The starting design is a 64-residue helical minibinder against a putative exonuclease from Hahella.

Target sequence: MNIGLELFKEWLTSSRVVVLDTETTGLDDQAEVIEISVMDMRGNVLFDQLVRPLNPVPPEAAEIHGVTNEKLANKPNFPDVYISLWRAIGGRTVVAYNADFDRRLLKQTCAAYRLPMIEANWQCAMNAYARYRKEPDAKRGGYRRQSLAKAAAQMGIEVYGAHRAVADCFTTVEVIRAVAALSEPAHHNTNL

Starting binder: MFSLETYKRAFKETRKDFDDLLENHGDLDEEEIKDLFENFLLDNFGKDASEYLEALFEEYKEER

Folding the sequences together gives this model.
Amino acid sequence: MNIGLELFKEWLTSSRVVVLDTETTGLDDQAEVIEISVMDMRGNVLFDQLVRPLNPVPPEAAEIHGVTNEKLANKPNFPDVYISLWRAIGGRTVVAYNADFDRRLLKQTCAAYRLPMIEANWQCAMNAYARYRKEPDAKRGGYRRQSLAKAAAQMGIEVYGAHRAVADCFTTVEVIRAVAALSEPAHHNTNL
Amino acid sequence: MFSLETYKRAFKETRKDFDDLLENHGDLDEEEIKDLFENFLLDNFGKDASEYLEALFEEYKEER
Repeated sequence: MNIGLELFKEWLTSSRVVVLDTETTGLDDQAEVIEISVMDMRGNVLFDQLVRPLNPVPPEAAEIHGVTNEKLANKPNFPDVYISLWRAIGGRTVVAYNADFDRRLLKQTCAAYRLPMIEANWQCAMNAYARYRKEPDAKRGGYRRQSLAKAAAQMGIEVYGAHRAVADCFTTVEVIRAVAALSEPAHHNTNL
Repeated sequence: MFSLETYKRAFKETRKDFDDLLENHGDLDEEEIKDLFENFLLDNFGKDASEYLEALFEEYKEER
């Protein structure tokens, strides 16, 4: 049994599953979420917002993703979007590629505004994909994790607009779709 | 995703945590250390951190 394949098939068919991705001001415990996208498994965008942070984005941090302080200046702050985000993800299964990172950054952003973390069933597409591939990782005692870019390449997926939250959500959904489309070798075809 | 320099700075801030992790594993060869290093980057710095794995690990080795 391929646990990663079974998870992807389960997620793909559930109306309760969404994919989330974020961009942040940085990487440390003071970083804030500045872009959040949420997408269902059919590719519909349920939430897609740039969010003005309490602390400015350092210029060198914005060099790759392009989310500059100028772009953020007229955007809502996190409290302004909190209820809408809660409606998009609260009580659902939330899949993210390397989910512990996005979960942690969202939690610390909530805390910065003294808002409660939004409760959800977090799941990690990176871990599920590693279990699908079964490439051993000798020191962790499991399977080697693959970056989203590597996963897309391995599955033959063309990537547009990488490193922005909505584009990375779409790529994650495409990886899930591509893996789930593989025929099970034994008993029946479940193509969607 | 951030620049390589941003990831370098972030790792310098957490280097002691990685060195402590490495110390707890006993004798490891270079490939085993690199595997732990990659996982550390992903755990602490998100899904894109491993795209700079080679550059970050080479700098880590030079500074050991």

All structures and binding effects described here, however plausible, are computed rather than measured.

The binder's Met1 makes a backbone hydrogen bond to target Glu23, while its Phe2, Tyr7, Ala10 and Phe45 gather around target Leu27. Helix 2 runs along a basic target loop, pairing binder Asp35 and Glu38 with target Arg144, and binder Asp43 with target Arg145. From helix 3, binder Lys47 forms salt bridges with target Asp21 and Asp168. Each variant mutates the baseline, meaning the best binder so far, and is compared with it.

## Variant 1

Leu42→Trp with Glu51→Asp scores above the starting design. In helix 2, Trp42 keeps leucine's contacts with target Asn98, Met126 and Arg145, and its broad ring also reaches Gln146 and Ser147. In helix 3, Glu51 only grazes the target, whereas the shorter Asp51 hydrogen-bonds to target His163. Either change may help, despite losses that include binder Glu38's salt bridge. Both enter the baseline.

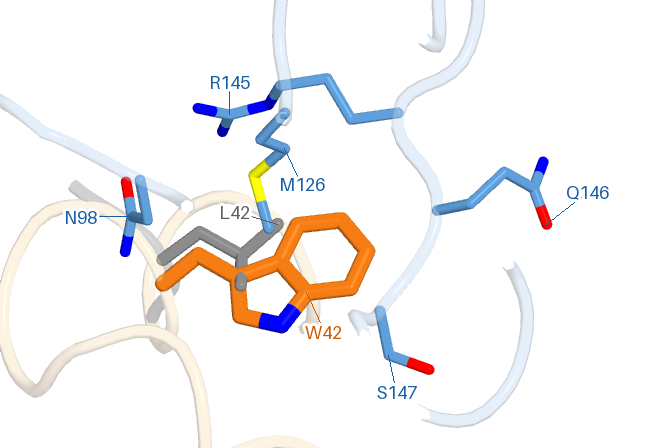
Leu42→Trp, with the old side chain gray, the new one orange, and target Asn98, Met126, Arg145, Gln146 and Ser147 blue. These views use one predicted model apiece and draw its polar contacts as dashes; some don't hold up in repeat predictions, and the text doesn't count them.

## Variant 2

Glu32→Ala with Asp51→Tyr gives a predicted loss. Ala32 still touches target Lys139 but cannot form glutamate's salt bridge, and Tyr51 gives up the hydrogen bond to target His163. Losing either polar interaction could account for the result, and the baseline stands.

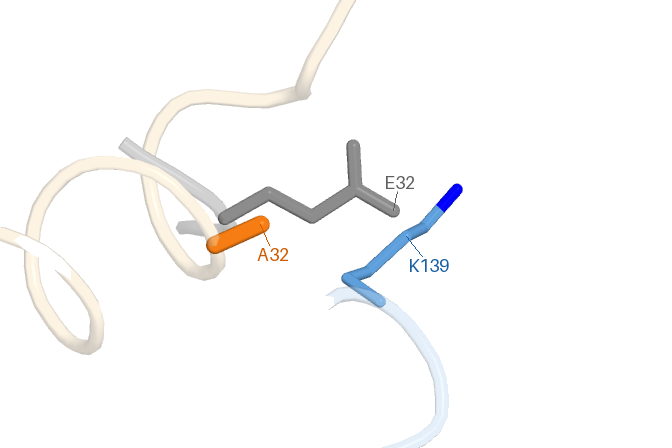
Glu32→Ala beside target Lys139.

## Variant 3

Met1→Lys with Tyr7→Ala is computed to be strongly unfavorable. The binder cannot be placed reliably, so its new contacts are unknown. In the baseline, Met1 lies against target Ile64 and His163, and Tyr7 covers target Leu27. Adding charge at one site and removing a ring at the other plausibly undermines this packing.

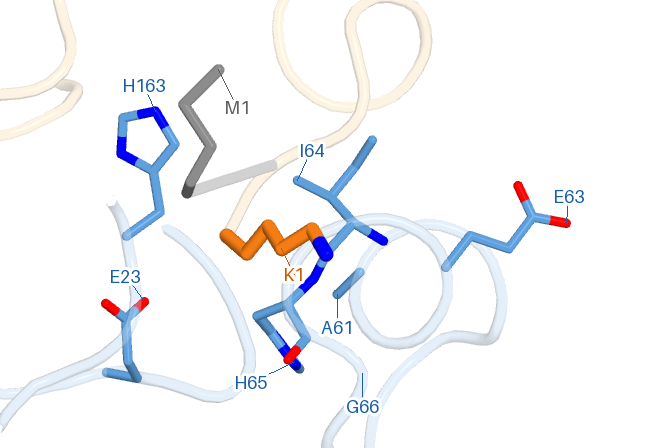
Met1→Lys, laid onto the baseline's pose, near target Glu23, Ile64, His65 and His163.

## Variant 4

For Ser3→Lys with Tyr7→Trp, the predicted effect is strongly negative. The two positions keep their respective target partners, Ile64 and Leu27, but binder Met1 loses its hold on target Glu23 and Ile64. The larger side chains may displace the N-terminus.

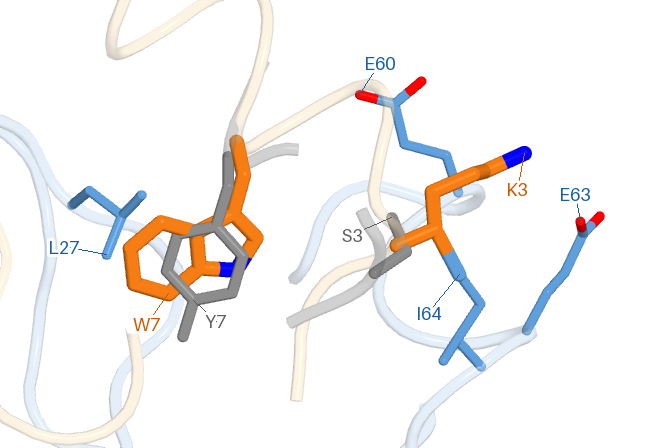
Ser3→Lys and Tyr7→Trp with target Leu27, Glu60, Glu63 and Ile64.

## Variant 5

Thr6→Ile with Phe45→Val scores far below the baseline and leaves the binding mode uncertain. Thr6, in helix 1, only brushes the target, while Phe45 rests on target Leu27. Valine may be too short to replace that ring, though its effect cannot be separated from that of Ile6.

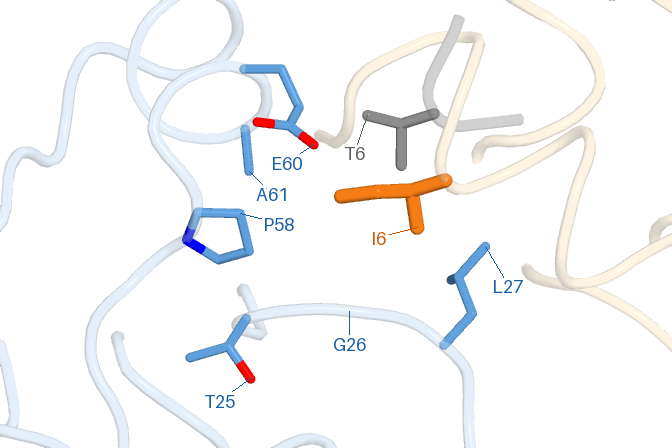
Thr6→Ile near target Leu27, Glu60 and Ala61.

## Variant 6

Asn39→Ser with Asn44→Arg is computed to be unfavorable. Ser39 keeps the backbone hydrogen bond to target Arg145 but loses asparagine's side-chain bonds to target Arg140 and Arg145, probably for lack of reach. Arg44 retains the backbone bond to target Arg104, although another positive charge may suit that neighborhood poorly.

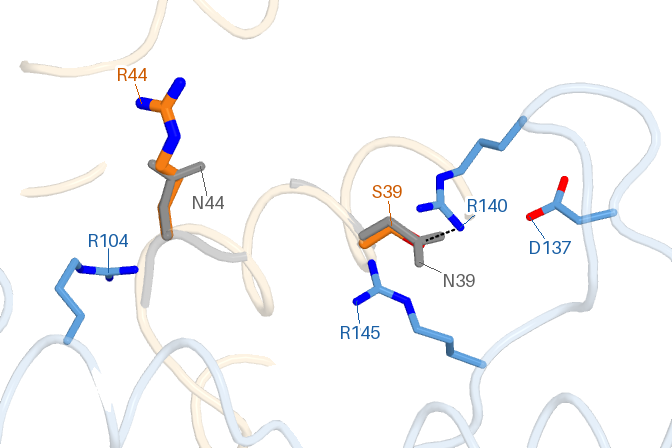
Asn39→Ser and Asn44→Arg with target Arg104, Arg140 and Arg145.

## Variant 7

Met1→His with Lys47→Leu brings a large predicted loss, and no dependable complex emerges. Leucine cannot reproduce the salt bridges from Lys47 to target Asp21 and Asp168. That is a likely cost, but the altered N-terminus may also contribute.

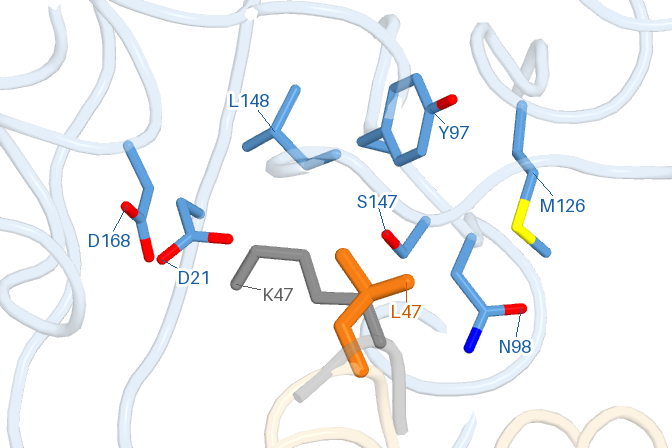
Lys47→Leu among target Asp21, Tyr97, Leu148 and Asp168.

## Variant 8

Met1→Pro with Phe45→Ile scores far below the baseline. Pro1 sits against target His65 and His163 without the bond to Glu23, and Ile45 scarcely reaches target Leu27. Binder Ala10 also leaves that leucine, and two backbone bonds to target Arg104 disappear. Binder Lys47 gains a salt bridge to target Asp102, apparently too little to compensate.

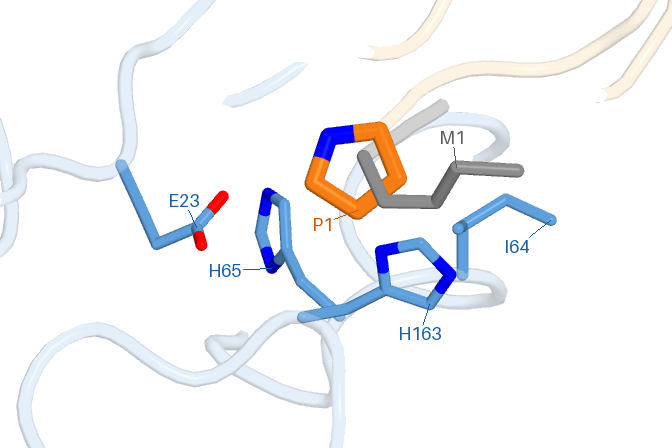
Met1→Pro with target Glu23, Ile64, His65 and His163.

## Variant 9

The predicted effect of Phe2→Arg with Asn39→Asp is strongly negative, with no trustworthy placement of the binder. Baseline Phe2 lies along target residues Thr24 to Leu27 and against Ala61, an uncharged patch that may accommodate arginine poorly. Aspartate might seem suited to the target arginines around binder position 39, but target Asp137 is also nearby and could repel it.

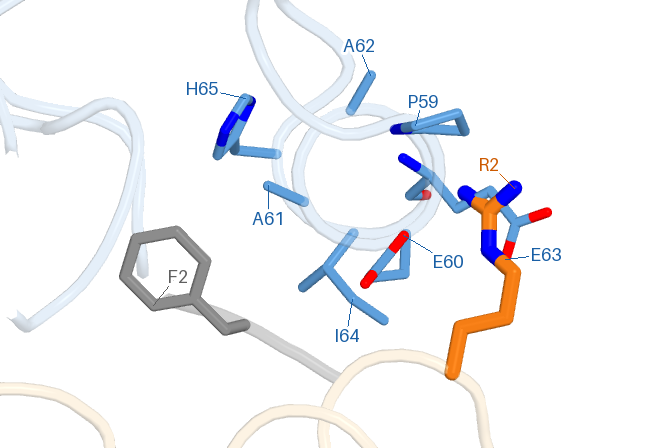
Phe2→Arg, laid onto the baseline's pose, beside target residues Pro59 to His65.

## Variant 10

Phe2→Leu with Trp42→Phe scores about level with the baseline, which is retained. Leu2 gives up target Thr24 and Thr25 but keeps Gly26, Leu27 and Ala61, and Phe42 loses only target Gln146. New backbone bonds from binder Met1 to target His65 and His163 may offset the reduced packing.

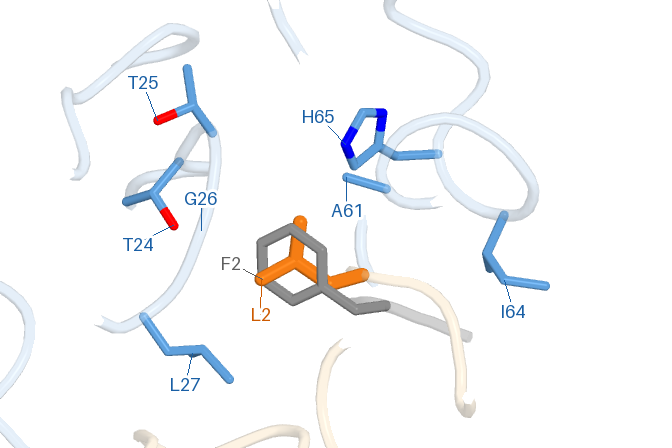
Phe2→Leu with target residues Thr24 to Leu27 and Ala61.

## Variant 11

Asn44→Ser with Tyr52→Ile is computed to be highly unfavorable. Ser44 preserves the backbone bond to target Arg104, and Ile52 loses only a glancing touch on target Ile64. The contacts do not explain so large an effect; a change in the binder's own folding is one possibility.

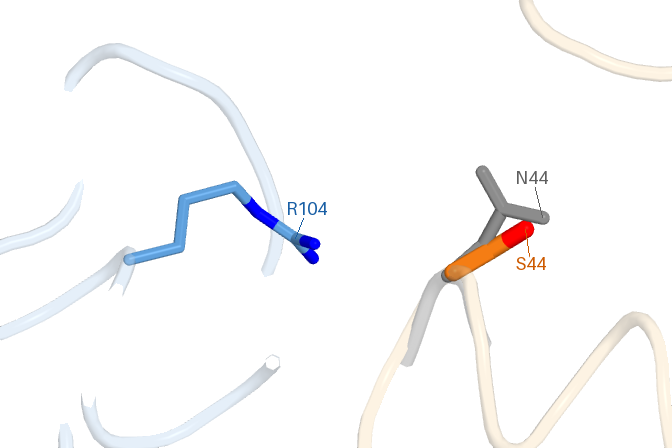
Asn44→Ser beside target Arg104.

## Variant 12

Asn39→Met with Gly46→Ile produces a large predicted loss, and the docking is unresolved. Methionine lacks the amide that bonds to target Arg140 and Arg145. Gly46 links helices 2 and 3 close to target Asn98 and Phe101, where a branched side chain could crowd the interface or strain the turn.

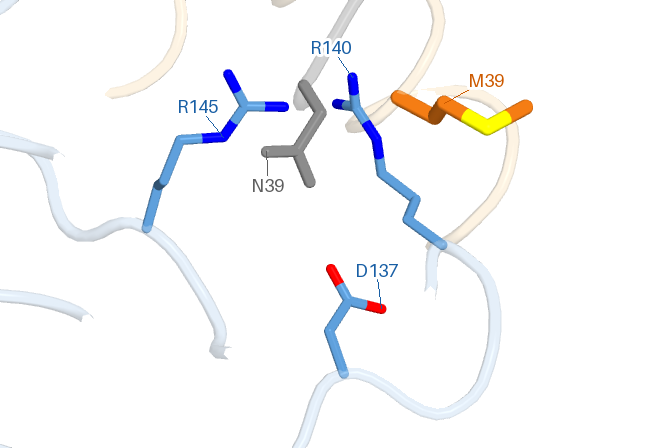
Asn39→Met with target Asp137, Arg140 and Arg145.

## Variant 13

For Trp42→Phe with Asp51→Glu, the predicted effect is roughly neutral, and neither is adopted. Phe42 still lies against target Met126, Arg145 and Ser147, and Glu51 maintains the hydrogen bond to target His163. These conservative mutations seem to preserve what each site needs.

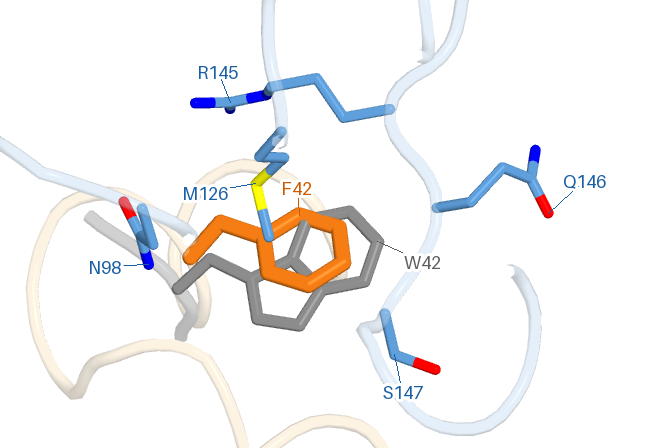
Trp42→Phe with target Met126, Arg145, Gln146 and Ser147.

## Variant 14

Glu32→Trp with Asp35→Lys scores far below the baseline and yields no reliable pose. The original helix 2 acids form salt bridges with target Lys139 and Arg144. Removing one charge and reversing the other probably spoils the match to this basic loop, even though it ends the repulsion between binder Asp35 and target Asp137.

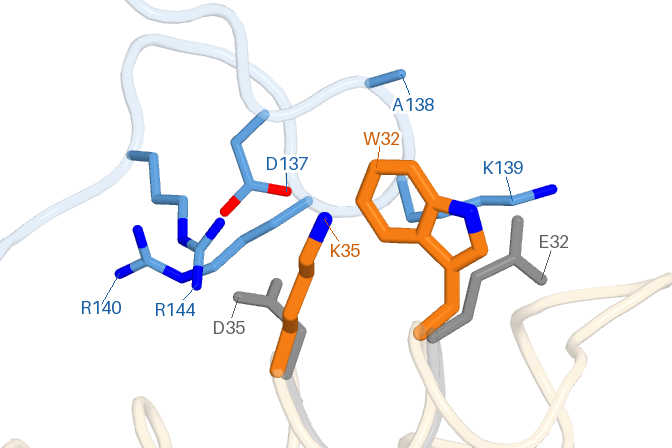
Glu32→Trp and Asp35→Lys facing target Asp137, Lys139, Arg140 and Arg144.

## Variant 15

Thr6→Val with Trp42→Phe gives essentially no predicted change, so the baseline stays. Val6 settles against target Glu60, and Phe42 here keeps all of tryptophan's partners. Binder Asn39 trades a hydrogen bond to target Arg140 for one to Asp137. Position 42 again appears to tolerate the smaller ring.

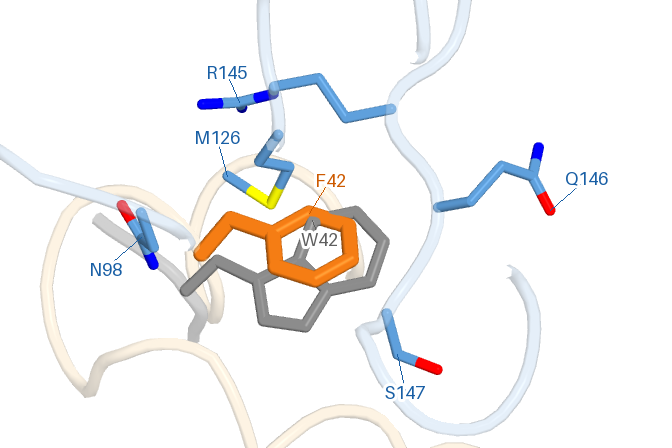
Trp42→Phe near target Asn98, Met126 and Arg145 to Ser147.

## Variant 16

Phe2→Leu with His25→Tyr brings a predicted gain, and both join the baseline. Loop residue His25 hardly meets target Lys139, whereas Tyr25 rests against it, a natural pairing of an aromatic ring with lysine's long chain. Leu2 covers only target Gly26 and Leu27, but binder Thr6 now also reaches that leucine. Leu2 appears earlier in a neutral pair, which hints at a role for Tyr25, though neither mutation is tested alone.

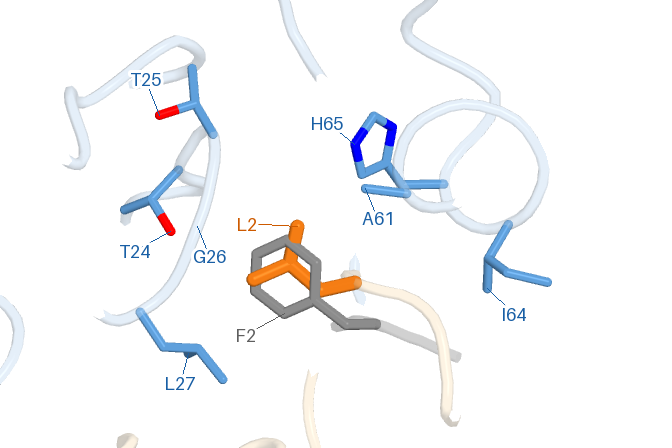
Phe2→Leu beside target Gly26, Leu27, Ala61 and His65.

## Variant 17

Met1→Pro with Asn44→Gln is computed to be strongly unfavorable against the new baseline. Pro1 touches target His65 but loses methionine's backbone hydrogen bonds to target Glu23, His65 and His163, perhaps because its ring constrains the terminus. Gln44 keeps the backbone bond to target Arg104, though it may carry a cost of its own.

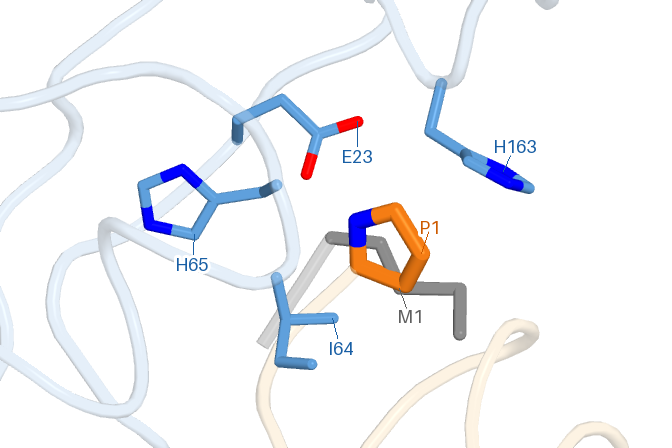
Met1→Pro near target Glu23, His65 and His163.

## Variant 18

Tyr7→Met with Lys47→Tyr gives a large predicted loss, and the binder's position becomes uncertain. Met7 removes a ring from beside target Leu27, while Tyr47 puts a bulky neutral group where lysine pairs with target Asp21 and Asp168. Either could destabilize the complex, and neither is kept.

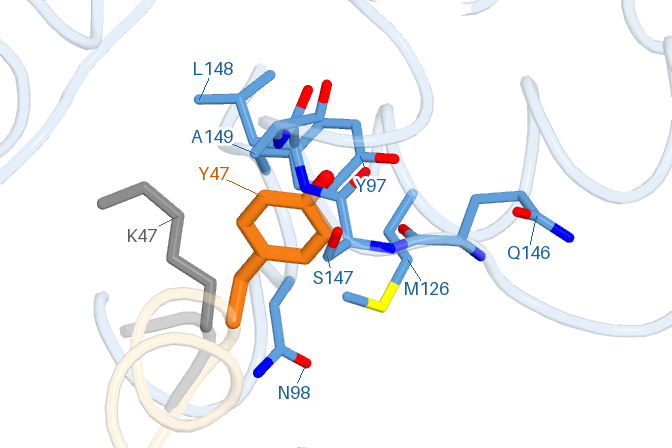
Lys47→Tyr, laid onto the baseline's pose, near target Tyr97, Asn98 and Leu148.

## The final design

Variant 16 is the best overall, carrying Phe2→Leu, His25→Tyr, Leu42→Trp and Glu51→Asp. It scores far above the starting design, and its interface is predicted with confidence.

Final binder: MLSLETYKRAFKETRKDFDDLLENYGDLDEEEIKDLFENFLWDNFGKDASDYLEALFEEYKEER

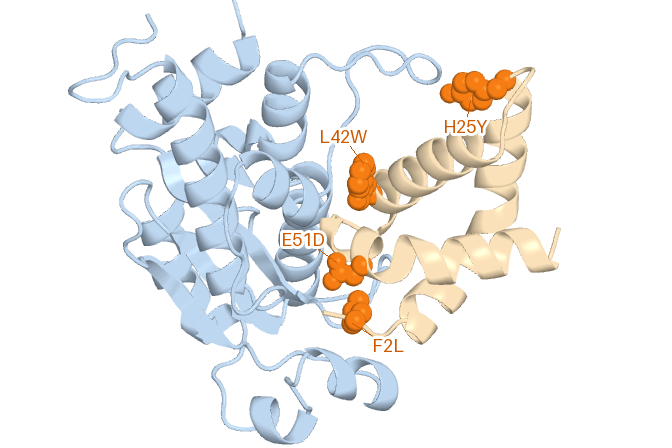
The final complex, with the target pale blue, the binder pale orange, and side chains that differ from the start as orange spheres.

## What this target wants

Because the mutations come in pairs, preferences at single positions are inferences. The predictions favor Met1 at the binder's N-terminus, its backbone bonded to target Glu23, His65 and His163. They also favor a hydrophobic cluster around target Leu27, built from Leu or Phe at binder position 2 together with Tyr7 and Phe45.

Along the target's basic loop, the favored binder has acids at 32 and 35, asparagine at 39, Trp or Phe at 42, and tyrosine at 25. In helix 3, it offers lysine at 47 to target Asp21 and Asp168, and Asp or Glu at 51 to target His163.

The predictions disfavor variants that replace binder Met1 or Lys47, put charge or small side chains into the hydrophobic cluster, or strip the acids from helix 2. Binder Asn44, Gly46 and Tyr52 also warrant caution: their side chains offer little or no contact with the target, yet every variant that changes one scores below its baseline.